The starting design is a 67-residue minibinder with four helices, modelled against a protein adenylyltransferase, possibly a single domain of that enzyme.

Target sequence: MKTFQEIREILTENKEKIQGTYKVKKLGIFGSYVRGEQREDSDVDVLVTFEEPVSLLKLVNFENYLQDMTGTKMDVVPEKSIRPELRDIILDEVIYI

Starting binder sequence: MTLFERIVEEFGEEKARRLVRDNRRYDVAEDEELLRRYSEDARAFLREVREFLREYREWARERGLPQ

In silico complex, binder last:
Amino acid sequence: MKTFQEIREILTENKEKIQGTYKVKKLGIFGSYVRGEQREDSDVDVLVTFEEPVSLLKLVNFENYLQDMTGTKMDVVPEKSIRPELRDIILDEVIYI
Amino acid sequence: MTLFERIVEEFGEEKARRLVRDNRRYDVAEDEELLRRYSEDARAFLREVREFLREYREWARERGLPQ
């Protein structure tokens, strides 16, 4: 199981590639990994905005791309799709790459 | 072919089921009043998720699987 810092380092080292390949505007990590509360079966919660409108298929492809890169299961969430009641909570803890 | 079927064909059933589970908690796609709080682009995406979830339920029912 990787830590938040290990995942952050991998994504940071590959930031230009990620942004160029998928036209990512912003990328961040939130949830259990940021809080140090992750378990072996925990997904890494990733907050994303794209330069263009997102489709579900694009999101799934991107999720798999990050999973292949990090060796860790990802749960990628478009910022625009966050439920209103969770928005402030997530944005307060997110660490952008 | 449906979006659910495309995801199963390309990524496998396990990935599709994980997506259903993860996106079910964003049940906002079934609540039109809550959907009005989202931008047009976000609503379009969430309606796509709604169709994906509906397609899964039909697919599962045909196979006698849990919803």

Helices 1, 2 and 4 of the binder gather nonpolar side chains around the target helix that carries Leu56, Leu59 and Val60. Helix 2 also faces a charged area formed by the target's Asp43, Glu63, Lys73 and Asp75, while helix 3 and the following loop rest near target residues Ser81 to Pro84. All structures and effects on binding described here are computed predictions, not measurements. Each candidate is made from the best design so far, the incumbent, and compared with it.

## Candidate 1: L3A

Leu3, in the binder's first helix, rests against target Leu56. After L3A, the binder is predicted to bind far more loosely, and the starting design remains the incumbent. No reliable bound arrangement emerges. Alanine is probably too short to cover the target leucine.

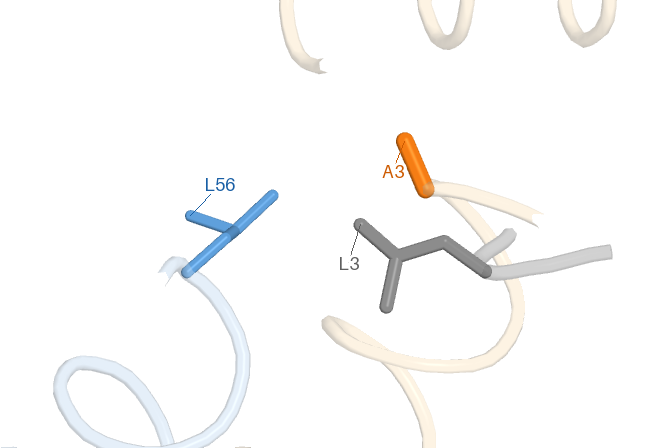
The L3A site beside target Leu56, with the old side chain in gray, the new one in orange and the target in blue. The close-ups each come from a single predicted structure, whose polar contacts are dashed; some don't hold up in repeat predictions, and the text doesn't count them.

## Candidate 2: F11V and L46N

Binder Phe11, in helix 1, lies on target Val60, Asn61 and Asn64, whereas Leu46, in helix 4, only grazes target Ser81. The F11V/L46N variant is predicted to be a much worse binder than the incumbent. Its placement is uncertain. Both mutations remove nonpolar surface, but their effects cannot be separated.

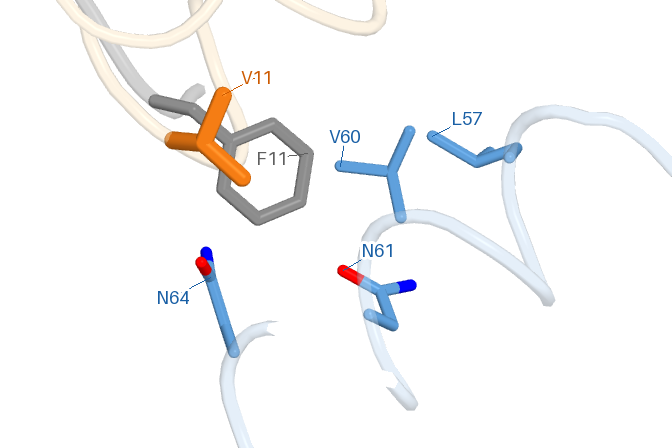
F11V with target Leu57, Val60, Asn61 and Asn64.

## Candidate 3: Y38G

Tyr38, in the binder loop after helix 3, contacts target Ser81, Ile82 and Pro84. Set against the incumbent, Y38G ranks far lower for predicted binding. The complex is poorly defined, plausibly because glycine both removes the ring and loosens the loop.

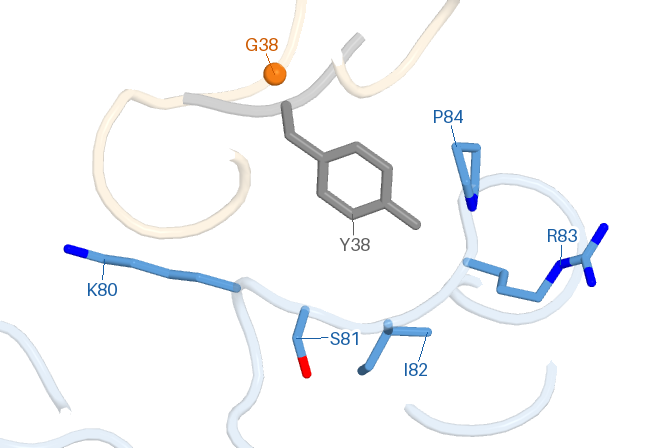
Y38G beside the target segment from Lys80 to Pro84.

## Candidate 4: Y38W

Y38W enlarges the same ring that meets target Ser81, Ile82 and Pro84. In the modelled complex, this variant binds less favorably than the incumbent. Tryptophan lies along target Ile82, Arg83 and Pro84 and hydrogen-bonds to the Ile82 backbone, but it leaves Ser81, and binder Asp41 loses target Pro53. The larger ring may shift the binder at a cost that its new contacts do not repay.

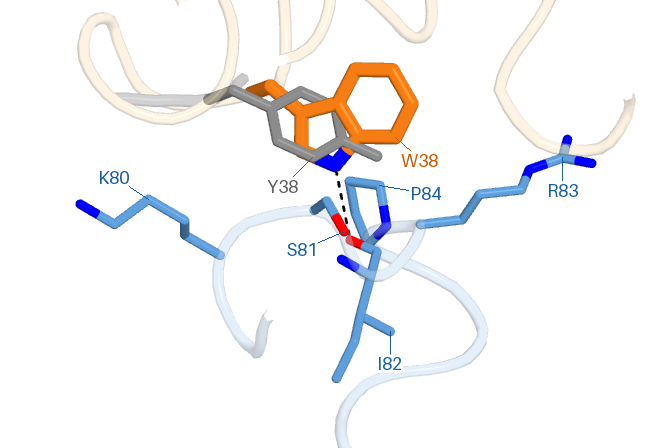
Y38W with target Lys80, Ser81, Ile82, Arg83 and Pro84.

## Candidate 5: D41I

Asp41, early in binder helix 4, sits against target Pro53. The binder bearing D41I is expected to engage the target far less tightly than the incumbent does. It cannot be placed with confidence. Although a nonpolar residue might seem a natural partner for proline, the branched bulk of isoleucine may not fit here.

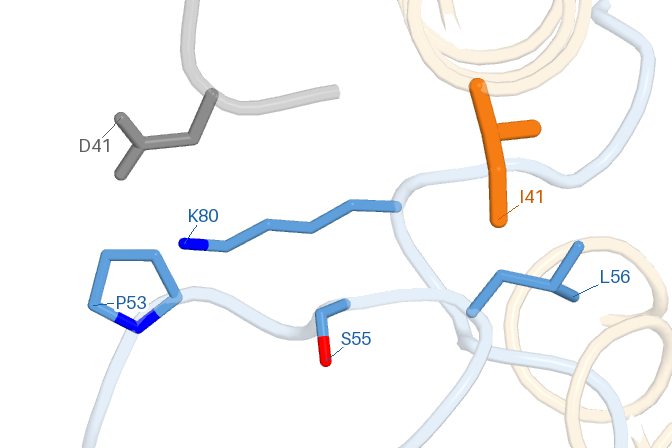
D41I with target Pro53, Ser55, Leu56 and Lys80.

## Candidate 6: R37L and R63N

Binder Arg37, in helix 3, leans on target Pro84, while binder Arg63, in helix 4, has no lasting target contact. After R37L and R63N, predicted binding is much weaker. No dependable model of the complex results. Losing the Pro84 contact could matter, as could removing positive charge from a binder that faces acidic residues, but neither mutation is tested alone.

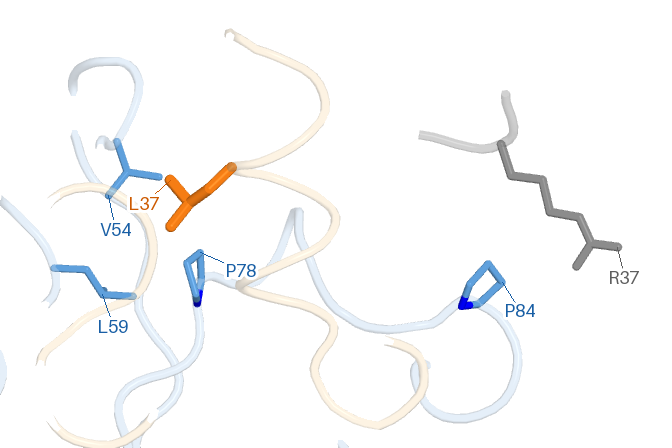
R37L with target Val54, Leu59, Pro78 and Pro84.

## Candidate 7: L19F and F45Q

Leu19, in binder helix 2, touches target Val60. Phe45, in binder helix 4, nestles among target Val54, Ser55, Leu56, Leu59, Pro78 and Ser81. The L19F/F45Q variant is computed to be a far poorer binder than the incumbent. Its position on the target is unresolved. Polar glutamine seems ill suited to that largely nonpolar site, though crowding by the new phenylalanine may contribute.

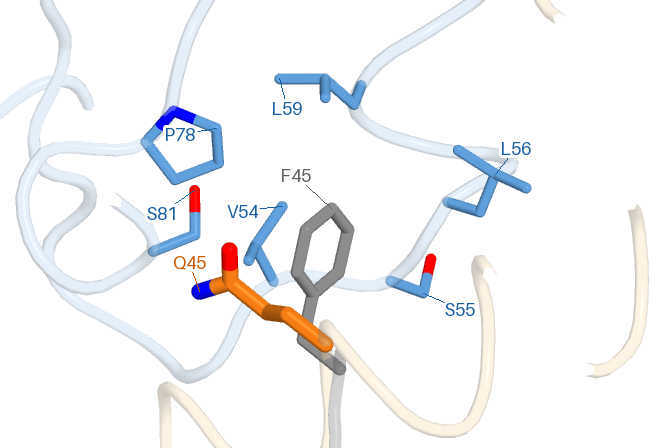
F45Q among target Val54, Ser55, Leu56, Leu59, Pro78 and Ser81.

## Candidate 8: L3W

L3W puts a large ring in place of the helix 1 leucine that touches target Leu56. Compared with the incumbent, the variant ranks lower for predicted binding. Tryptophan settles on target Leu57 instead, and binder Ile7 also loses Leu56. Together with L3A, this suggests that keeping Leu56 covered matters more than adding bulk.

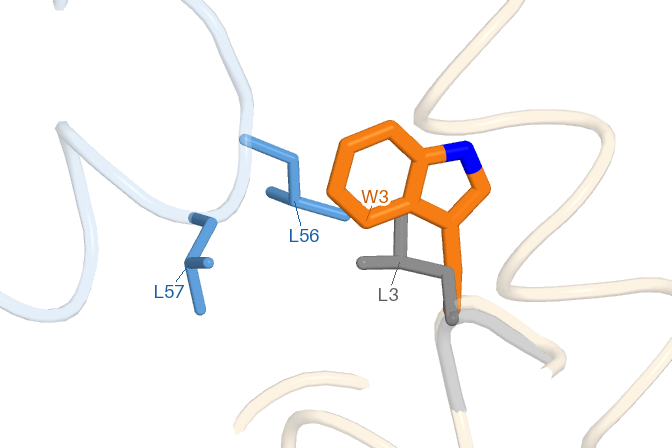
L3W with target Leu56 and Leu57.

## Candidate 9: F45K

F45K alone replaces the binder ring lodged between target Leu56, Leu59, Pro78 and their neighbors. As modelled, the variant binds far less favorably than the incumbent. No convincing binding mode appears, probably because burying a charged amine among nonpolar groups is costly.

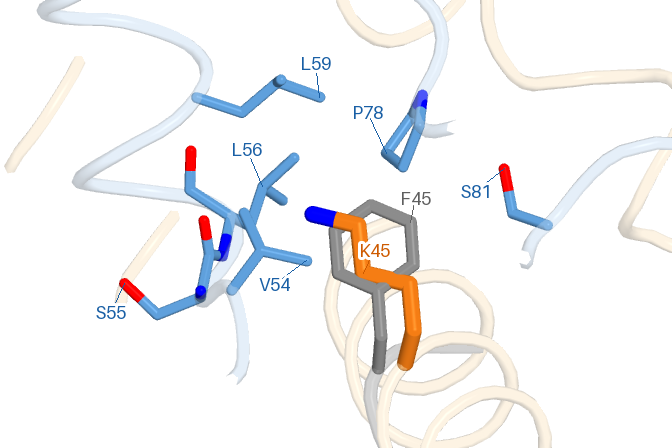
F45K at the target site that includes Leu56, Leu59 and Pro78.

## Candidate 10: Y26E

Tyr26, in binder helix 2, makes only glancing contact with target Val77 and Ser81. The binder bearing Y26E is predicted to hold the target much less tightly than the incumbent does. Its bound geometry is uncertain, and the sparse original contacts do not explain so large a loss. The site may be particular about side-chain shape as well as charge.

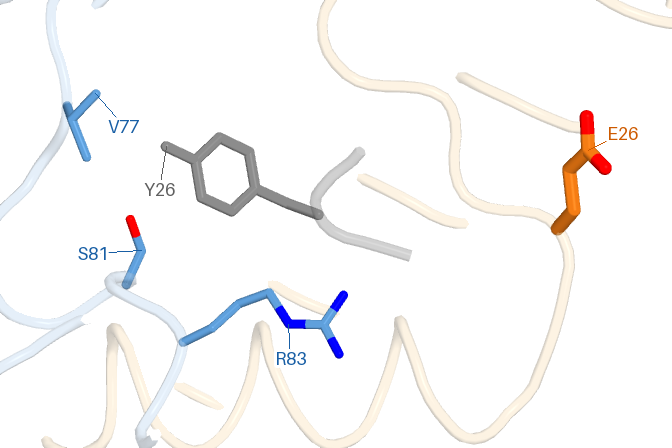
Y26E with target Val77, Ser81 and Arg83.

## Candidate 11: F45M

F45M substitutes a flexible, nonpolar chain for the binder ring that spans from target Val54 and Leu56 to Leu59, Pro78 and Ser81. After this mutation, the binder is expected to bind more loosely than the incumbent.

Methionine keeps target Val54, Ser55 and Leu56 but misses Leu59, Pro78 and Ser81. Binder Arg25 gives up its salt bridge to target Asp75 and approaches the target's like-charged Arg83, while binder Tyr38 loses target Ile82. The loss is smaller than with lysine, suggesting that nonpolar character helps but that filling the site takes the ring's breadth.

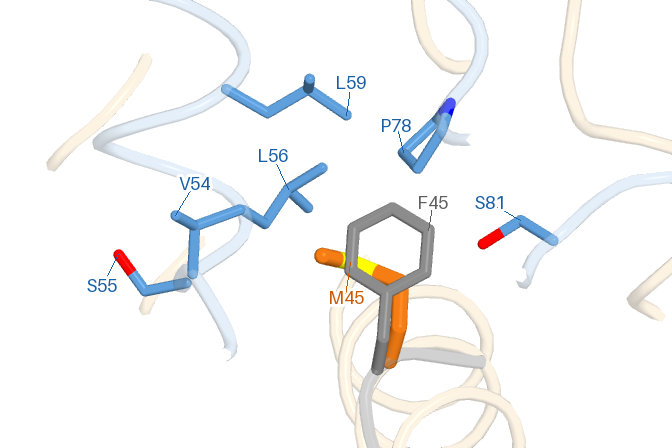
F45M with target Val54, Ser55, Leu56, Leu59, Pro78 and Ser81.

## Candidate 12: I7L and L46F

Ile7, in binder helix 1, contacts target Leu56, and Leu46, in helix 4, brushes target Ser81. The I7L/L46F variant is predicted to be a much worse binder than the incumbent. It finds no trustworthy placement. Both mutations preserve nonpolar character, so altered shape is the likelier cause, although either could be responsible.

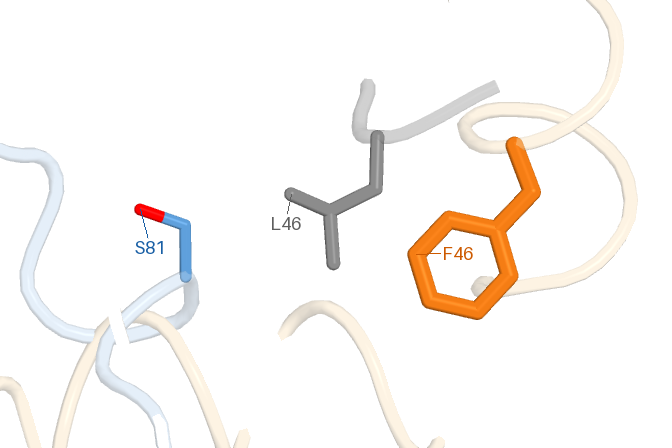
L46F beside target Ser81.

## Candidate 13: F11L and E48Y

Binder Phe11 covers target Val60, Asn61 and Asn64. Glu48, in binder helix 4, touches target Ser55 and Leu56 and hydrogen-bonds to the Leu56 backbone. Relative to the incumbent, F11L/E48Y ranks far lower for predicted binding. The complex is too uncertain for contacts to be read. A carboxylate suits an exposed backbone amide at the start of a helix, so tyrosine may forfeit that bond, but losing the Phe11 ring could matter as much.

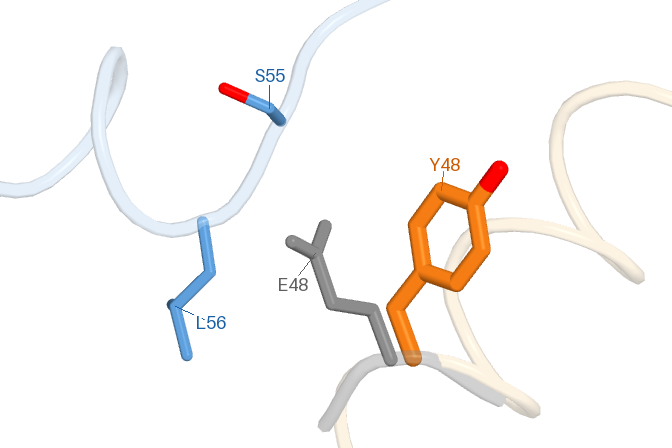
E48Y with target Ser55 and Leu56.

## Candidate 14: I7F and D22K

I7F enlarges the helix 1 residue that touches target Leu56. D22K reverses the charge of a helix 2 residue lying close to target Asp43 and Asp75. In the modelled complex, this variant binds more favorably than the incumbent and takes its place, so both mutations are carried forward.

Binder Phe7 spreads over target Leu56, Leu57 and Val60, while binder Lys22 forms a salt bridge with target Glu63 and lies against Asp75. Binder Val49 also reaches target Leu56. In exchange, binder Phe11, Lys15 and Tyr38 part from target Asn61, Glu63 and Ile82, respectively. Broader nonpolar coverage and relief of charge repulsion are both plausible causes, and their shares are unknown.

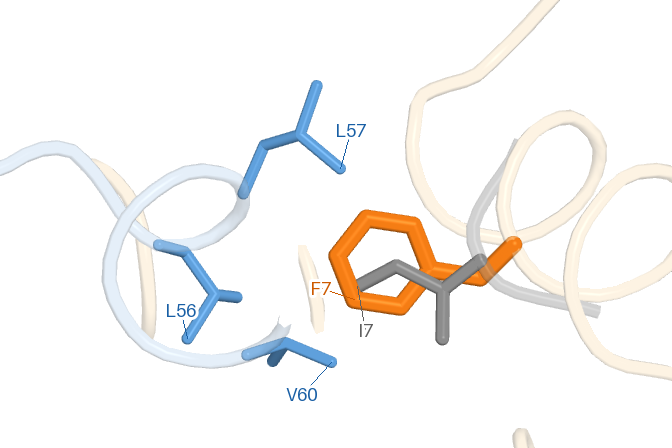
I7F with target Leu56, Leu57 and Val60.

## Candidate 15: D41G

In the new incumbent, Asp41 touches target Pro53 and forms a salt bridge with target Lys80. The binder bearing D41G is predicted to engage the target more tightly, and it becomes the incumbent. Glycine loses the salt bridge and scarcely meets Pro53, so the contacts do not explain the gain. Read alongside D41I, the result suggests that this position has little room for a side chain.

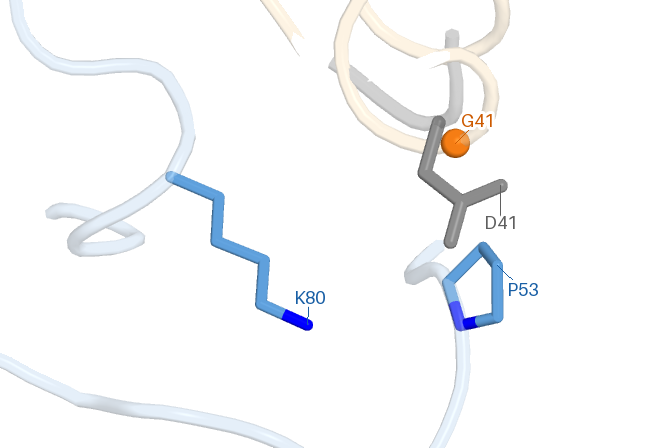
D41G with target Pro53 and Lys80.

## Candidate 16: K22H and G41W

Binder Lys22 now forms salt bridges with target Glu63 and Asp75, and Gly41 lies just within reach of target Pro53. After K22H and G41W, the binder is expected to bind far more loosely than the incumbent. No well-defined complex is obtained. Mostly neutral histidine would weaken the charge pairing, and tryptophan could crowd the approach to Pro53, so either may be at fault.

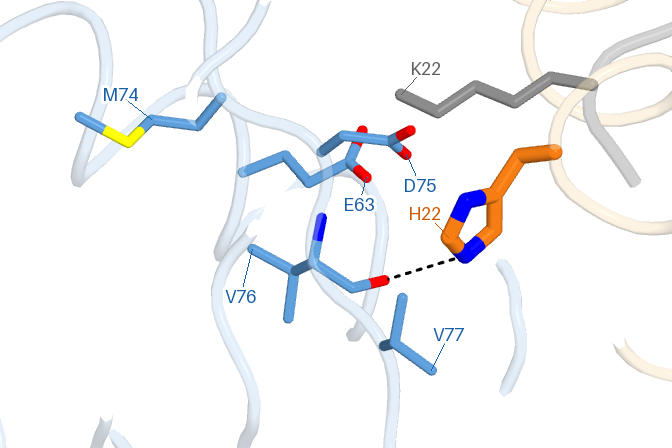
K22H with target Glu63 and the stretch from Met74 to Val77.

## Candidate 17: Y26W

In the incumbent, Tyr26 of helix 2 rests on target Ser81. The Y26W variant is computed to be a far worse binder. Yet tryptophan reaches target Val77, Leu86 and Ile90, binder Arg18 gains a salt bridge to target Asp43, and binder Tyr38 hydrogen-bonds to the backbone of target Ile82. These apparently favorable contacts leave the loss unexplained, although accommodating the larger ring may carry a cost.

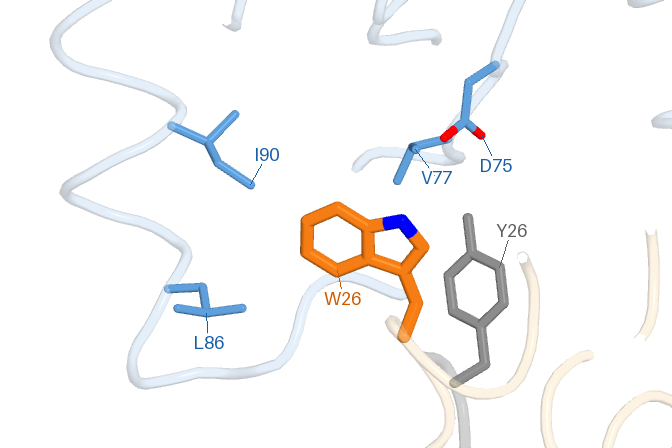
Y26W with target Asp75, Val77, Leu86 and Ile90.

## Candidate 18: D27Y

Asp27, in the binder loop after helix 2, makes marginal contact with target Arg83. Benchmarked against the incumbent, D27Y ranks higher for predicted binding and is retained.

Tyrosine lies against target Val77, Pro78 and Ser81, and its backbone hydrogen-bonds to Arg83. Binder Lys15 regains its salt bridge to target Glu63, binder Leu19 reaches target Leu56, and binder Lys22 hydrogen-bonds to the backbone of target Val76. Meanwhile, binder Lys22 and Arg25 lose their salt bridges to target Asp75, and binder Tyr26 leaves target Ser81. The ring probably helps by covering nonpolar surface that aspartate could not use.

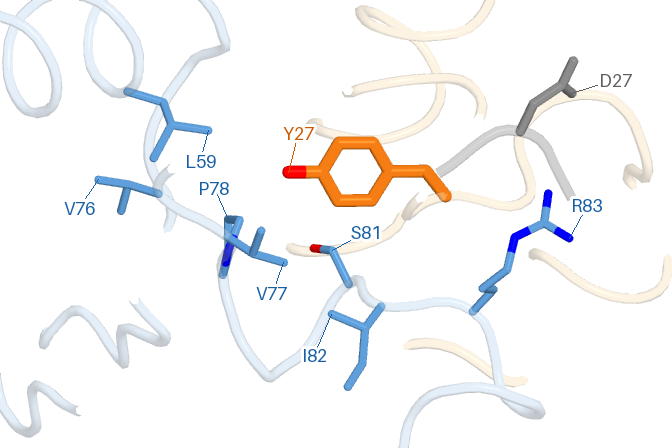
D27Y with nearby target residues, including Val77, Pro78, Ser81 and Arg83.

## The final design and the target's preferences

The best design overall is candidate 18, which carries I7F, D22K, D27Y and D41G. Its predicted binding is far better than that of the starting design, and its interface is modelled with confidence.

Final binder sequence: MTLFERFVEEFGEEKARRLVRKNRRYYVAEDEELLRRYSEGARAFLREVREFLREYREWARERGLPQ

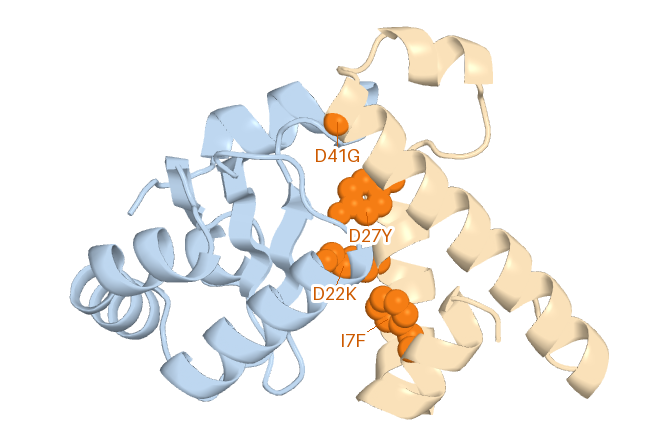
The whole final complex, with the target in pale blue, the binder in pale orange and the side chains that differ from the start as orange spheres.

The predictions favor broad nonpolar coverage of the target helix from Leu56 to Val60, supplied by binder Phe7, Phe11, Leu19, Phe45 and Phe52, with Glu48 bonding to the backbone of target Leu56. The evidence is clearest at binder position 45, where phenylalanine bridges to target Pro78 and Ser81 and outperforms both methionine and lysine. At binder position 3, leucine is preferred to alanine or tryptophan.

They also favor tyrosines at binder positions 26, 27 and 38, around the target segment from Val77 to Ile90, where nonpolar surface is mixed with hydrogen-bonding groups. In the final model, Tyr26 sits against target Phe30, Val77, Leu86 and Ile90 and hydrogen-bonds to target Asp45, while the binder backbone from Arg24 to Tyr27 holds target Arg83. Opposite target Glu63 and Asp75, the favored design presents lysines at positions 15 and 22, although Lys22 is only ever introduced together with Phe7. At binder position 41, glycine fares best among the residues tried.

The predictions disfavor charge at binder position 45, glutamate at 26, glycine at 38 and bulk at 41. They also disfavor enlarging binder Leu3, Tyr26 or Tyr38 to tryptophan, even though the larger ring finds new contacts in each case.